# Minibinder variants against an Aspergillus nitroreductase domain-containing protein

The target is a nitroreductase domain-containing protein from Aspergillus.

Target sequence: MHSITAYRRSVHGLAGTSKLSDERVQEIISKVLSFAPSSYNTQPVCISLALGEKHKELWSIILKEAEPVLTSINLGLWQKLGPMFQSHKAAYGSILFWEREMHKATGHIFGEWGDHTQGIYQILVWTALELGGVGANLQHMNAIPAIEATIKKFAGVPDDYKLKAHLNYGDEQAARPEKPMKLPIDETLTIL

Starting binder: MLKNEGNIGTFYNEDGEELLEMFVILKKDGEEIDPSLYTNEQLKEFFDELVETGEFDEQIERYY

All structures and binding outcomes described here are computed predictions, not measurements.

## L20V and F47Y

The L20V/F47Y variant is predicted to leave this binder far less able to bind the target. In the parent sequence, L20 sits against target I73, A143 and I144, and F47 against target L77; the variant cannot be placed reliably. Valine shortens one hydrophobic contact and tyrosine brings a hydroxyl to the other, so either could be responsible.

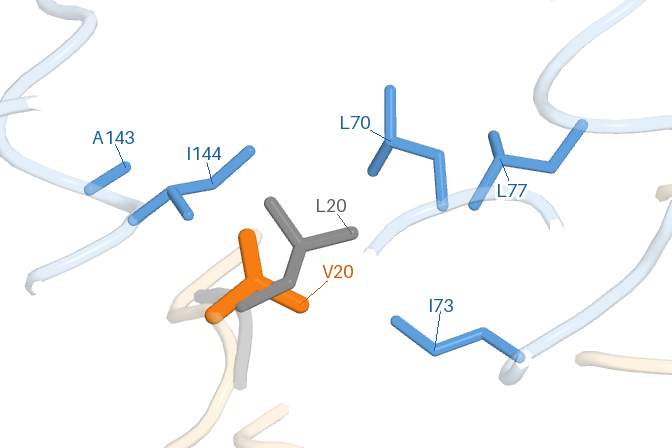
L20V near target I73, A143 and I144, with the old side chain gray, the new one orange and target residues blue. Here and below, any dashes link polar atoms that lie close in one sampled model; the text follows the consensus of the predictions, so the two can differ.

## F11I, E18I and D48F

The model says F11I, E18I and D48F together weaken the interface. Binder positions 11 and 18 still touch target I73 and P145, respectively, but position 48 trades its hydrogen bond to target N74 for packing against I73 and N74. The binder shifts, gaining backbone hydrogen bonds to target K80 while its K44 leaves target I73 and its L19 leaves target V69. These losses may outweigh the gains.

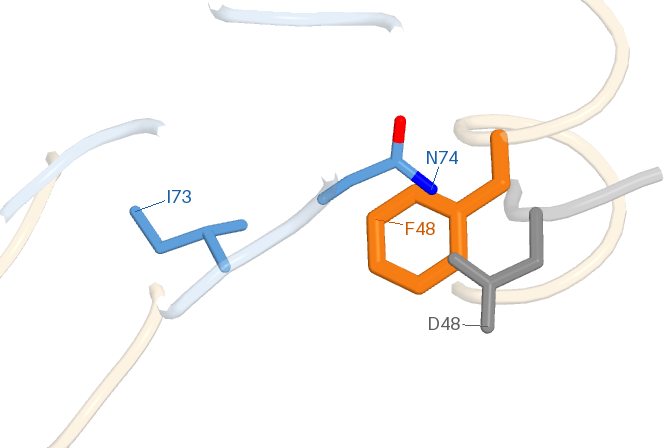
D48F beside target I73 and N74.

## V51N

Consider V51N, which is expected to worsen binding sharply. V51, on the binder's first helix, rests against target N74 and G76, and with asparagine no dependable complex forms. A polar amide probably pays to shed water at a spot that suits a small hydrophobic group.

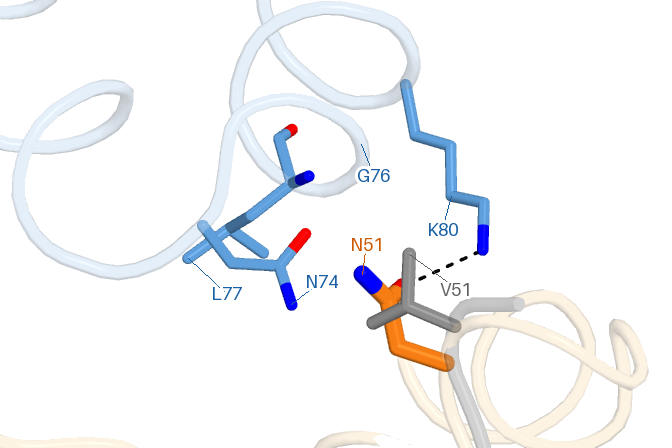
V51N with target N74, G76, L77 and K80.

## F11W, E18R and L20P

The F11W/E18R/L20P variant is predicted to be much less able to bind. The original side chains cover target I73, A143, I144 and P145, whereas the variant has no clear placement. Proline is a plausible culprit: it lacks a backbone NH and could distort the binder's third strand, which pairs with target A143. The other mutations may also contribute.

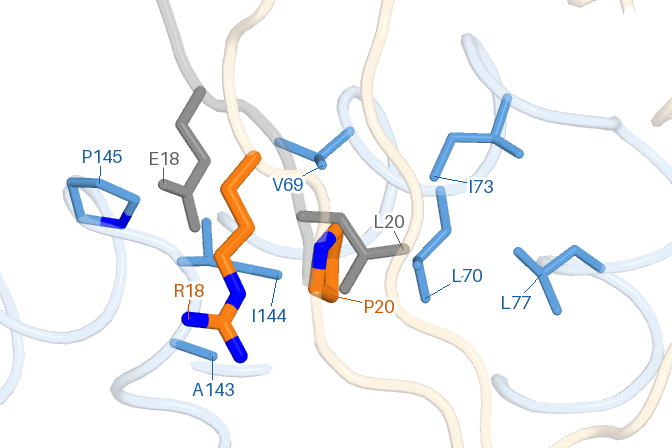
L20P and E18R near target I73, A143, I144 and P145.

## F11E and L20Y

The model says F11E with L20Y greatly weakens the interface. Binder F11 and L20 both meet target I73 in the parent sequence, and replacing them leaves the docking uncertain. A carboxylate and a bulky phenol may each be a poor match for this nonpolar surface.

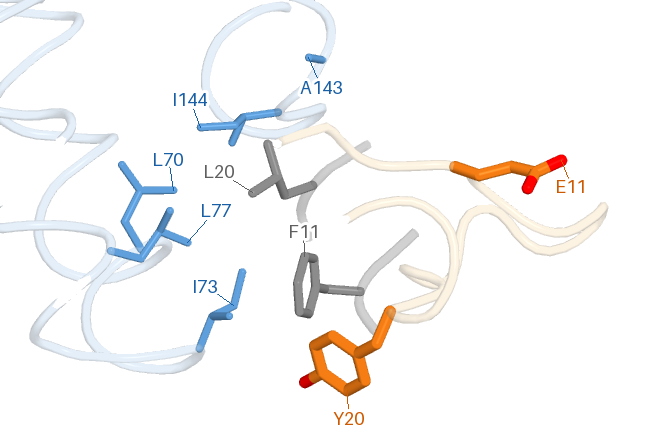
L20Y and F11E, laid onto the parent's pose, near target I73, A143 and I144.

## L20K and I60V

Consider L20K with I60V, which makes predicted binding far worse. No convincing complex emerges. Lysine would put a charge among target I73, A143 and I144, while valine trims the side chain that reaches target K80 and L81. Their effects cannot be separated here.

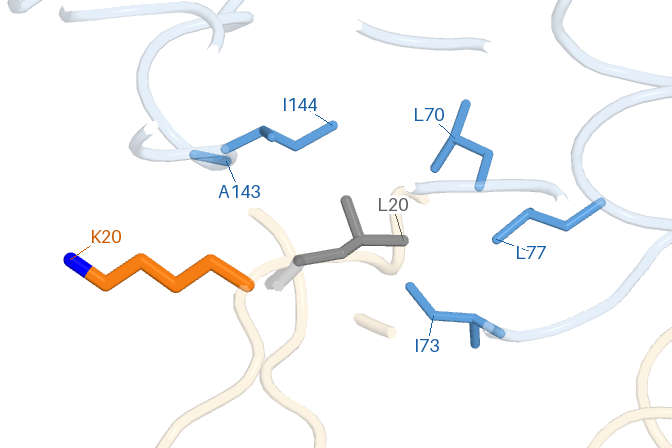
L20K among target L70, I73, L77, A143 and I144.

## L20H, F47M and D57E

The L20H/F47M/D57E variant is expected to leave the binder much less able to bind. Its position on the target is unresolved. Histidine adds polarity beside target I73, methionine removes the ring against target L77, and glutamate lengthens the salt-bridge partner of target K80. Any of these might spoil the fit.

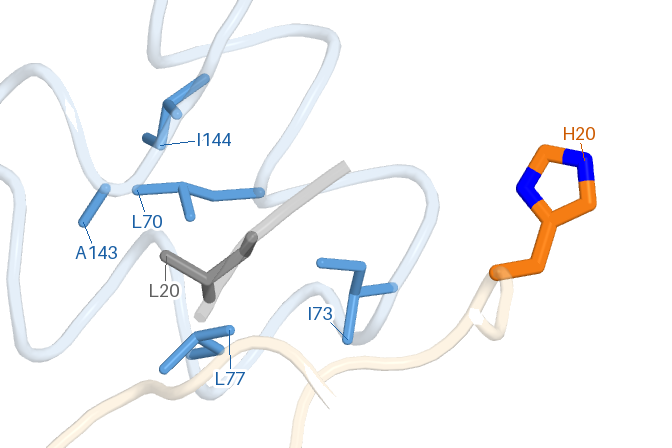
L20H, laid onto the parent's pose, with target I73, L77 and I144.

## F11V, K44I and D48S

The model says F11V, K44I and D48S severely weaken the interface. In the parent sequence, F11 and K44 lie against target I73, K44 hydrogen-bonds to that residue's backbone, and D48 to target N74. The variant finds no reliable arrangement, perhaps because valine covers less surface, isoleucine has no side-chain hydrogen-bond donor and serine has less reach.

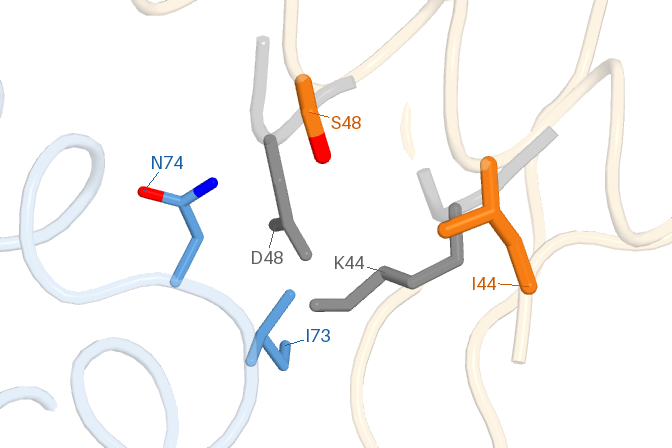
D48S and K44I beside target I73 and N74.

## M22H, D57S and Y64F

Consider M22H, D57S and Y64F, which together greatly worsen computed binding. Binder position 22 loses target L77, and S57 only grazes target K80, where aspartate makes a salt bridge. Position 64 moves from target L81 and M84 to H140, with a backbone hydrogen bond to target S10. The new contacts apparently do not repay the lost packing and charge pairing.

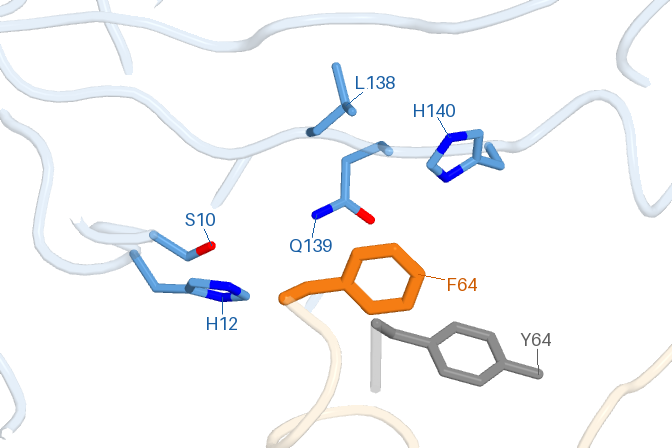
Y64F near target S10 and H140, with the old binder laid onto the new pose.

## E21R

The E21R variant is predicted to leave this binder better able to bind the target. Both residues make the same backbone-to-backbone hydrogen bond with target A143, so contacts do not explain the gain. Reducing the negative charge of this acidic binder may help. This variant becomes the parent sequence.

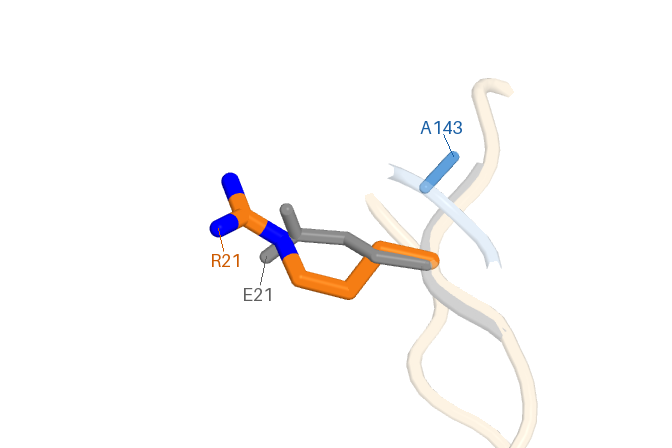
E21R beside target A143.

## E18N

The model says E18N leaves the interface about as strong as before. Asparagine in this binder loop rests on target P145 just as glutamate does, suggesting that the contact needs no negative charge. The mutation is not kept.

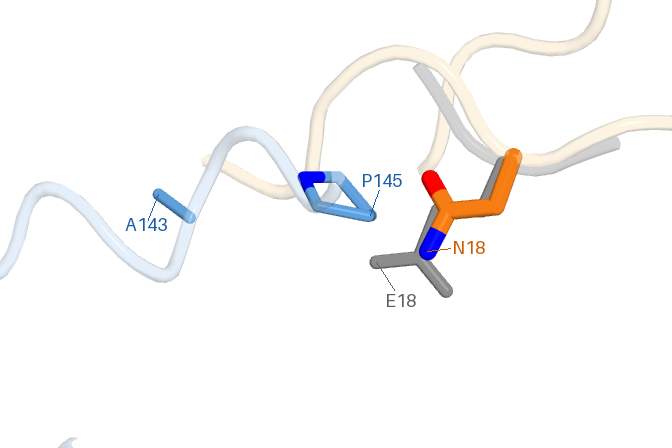
E18N near target A143 and P145.

## E18I and K27F

Consider E18I with K27F, which improves predicted binding. I18 keeps the contact with target P145, whose nonpolar ring may suit isoleucine, while position 27 makes no lasting contact before or after. Target K80 gains backbone hydrogen bonds from binder V51 and T53, and packs against binder F56 instead of V51. Neither mutation can be credited alone, and both join the parent sequence.

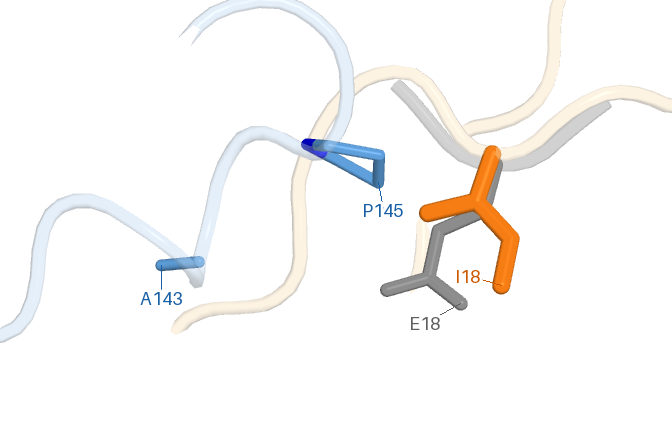
E18I near target A143 and P145.

## R21W and I60D

The R21W/I60D variant is expected to be far less able to bind. W21 keeps the backbone bond to target A143 and adds packing there, but D60 gives up target L81 and only brushes target M84 and Q139. The binder shifts, losing its backbone bonds to target K80. A charge at a hydrophobic contact seems the likelier cause, though it is not tested alone.

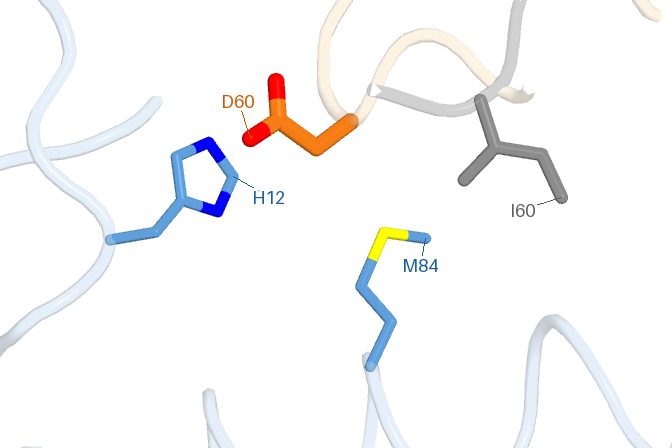
I60D with target H12 and M84, the old binder laid onto the new pose.

## N4M, E5K and L37K

The model says N4M, E5K and L37K strengthen the interface. None of these positions consistently touches the target before or after, and binder Y64 even loses target M84, so contacts offer no explanation. As with E21R, the binder becomes less negative, which may matter. All three mutations enter the parent sequence.

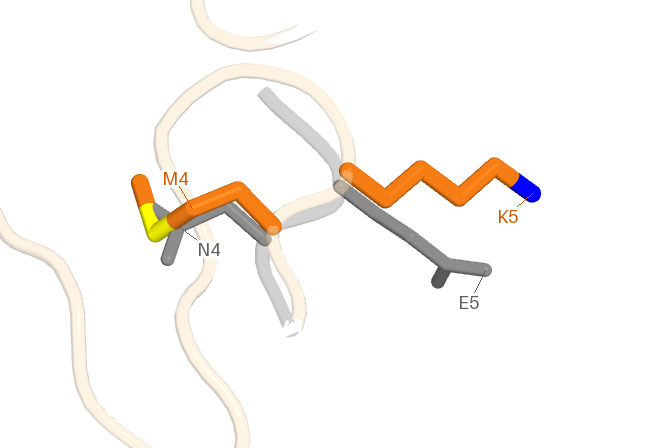
N4M and E5K, with no target residue close enough to draw.

## L19F, Y63T and Y64Q

Consider L19F, Y63T and Y64Q, which make modelled binding much worse. In the parent sequence, L19 nestles against target V69 and I73, while neither tyrosine holds a stable contact. The variant cannot be docked with confidence. Crowding by the new ring is a possible cause, although the tyrosines could support the binder's fold.

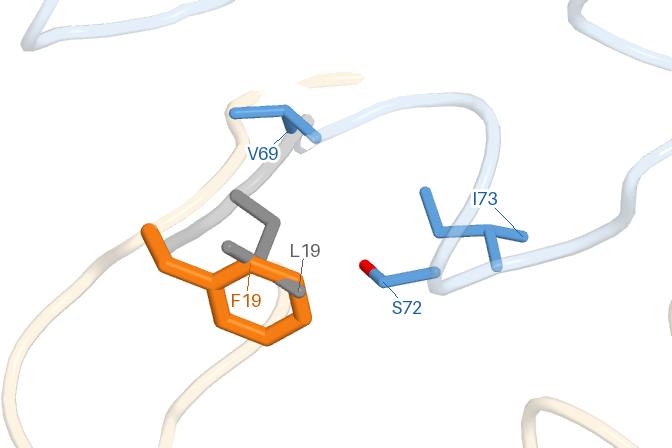
L19F beside target V69, S72 and I73.

## L19Y

The L19Y variant is predicted to leave the binder far less able to bind. Leucine's fit against target V69 and I73 gives way to an uncertain placement. Together with the preceding variant, this single mutation suggests that the site accommodates a branched aliphatic chain better than an aromatic ring.

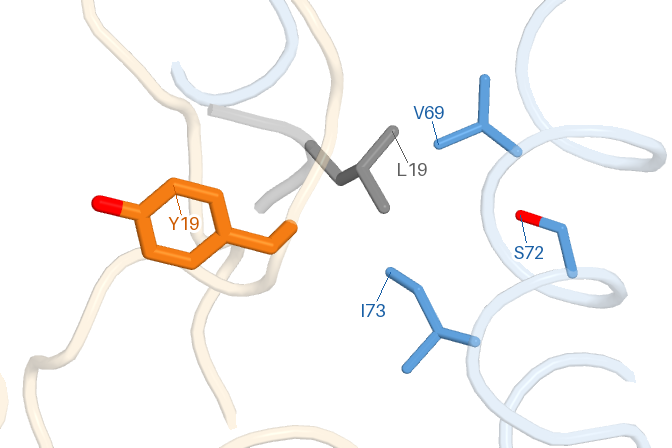
L19Y beside target V69, S72 and I73.

## L20F, K44F and D48L

The model says L20F, K44F and D48L weaken the interface. F20 keeps leucine's partners and also reaches target L70, L77 and L81. However, F44 hardly meets target I73, L48 touches target N74 without hydrogen bonding, and binder V51 loses N74. The extra packing apparently cannot replace the hydrogen bonds of K44 and D48, and the parent sequence stands.

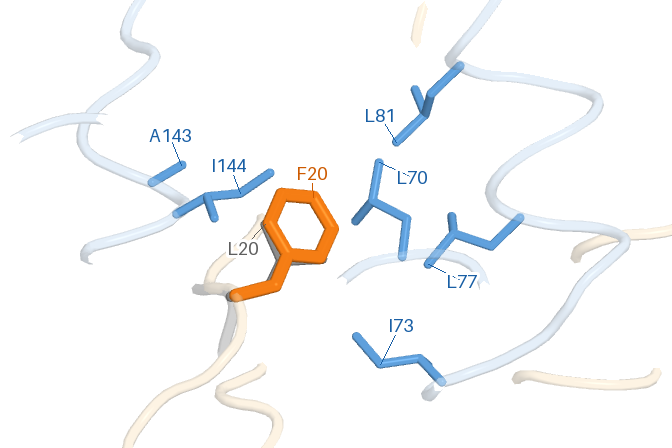
L20F among target L70, I73, L77, L81, A143 and I144.

## The resulting design and what the target favors

The best design carries N4M, E5K, E18I, E21R, K27F and L37K, and is predicted to bind far better than the start.

Final binder: MLKMKGNIGTFYNEDGEILLRMFVILFKDGEEIDPSKYTNEQLKEFFDELVETGEFDEQIERYY

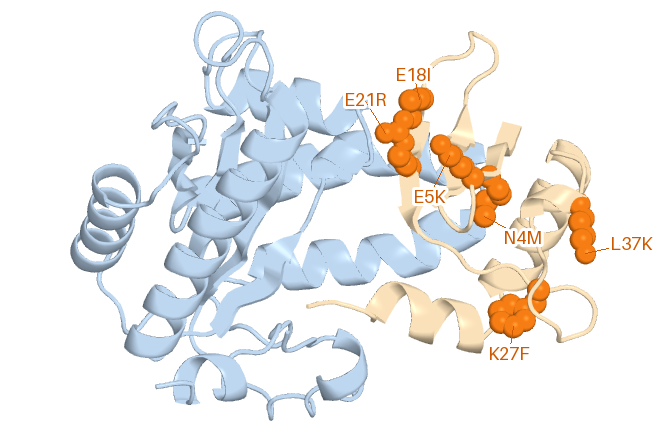
The final complex, with the target pale blue, the binder pale orange and side chains changed from the start as orange spheres.

The predictions favor preserving hydrophobic cover: binder F11, L19 and L20 around target I73, F47 and F56 on target L77, and I60 on target L81 and M84. Single mutations most clearly support leucine at position 19 and a small nonpolar residue at 51. Every variant replacing L20 fares worse, though each carries other mutations.

They also favor keeping the polar links, from binder K44 to the target I73 backbone, D48 to target N74, and D57 to target K80. Backbone hydrogen bonds further join binder position 21 to target A143, and V51 and T53 to target K80.

Predicted gains come from the interface's edge and beyond, and each removes an acidic residue, with arginine at 21 the only isolated case. The changes to avoid appear to be aromatic rings at 19, polar or charged groups at 20, 51 and 60, and hydrophobic replacements for the hydrogen-bonding side chains at 44 and 48.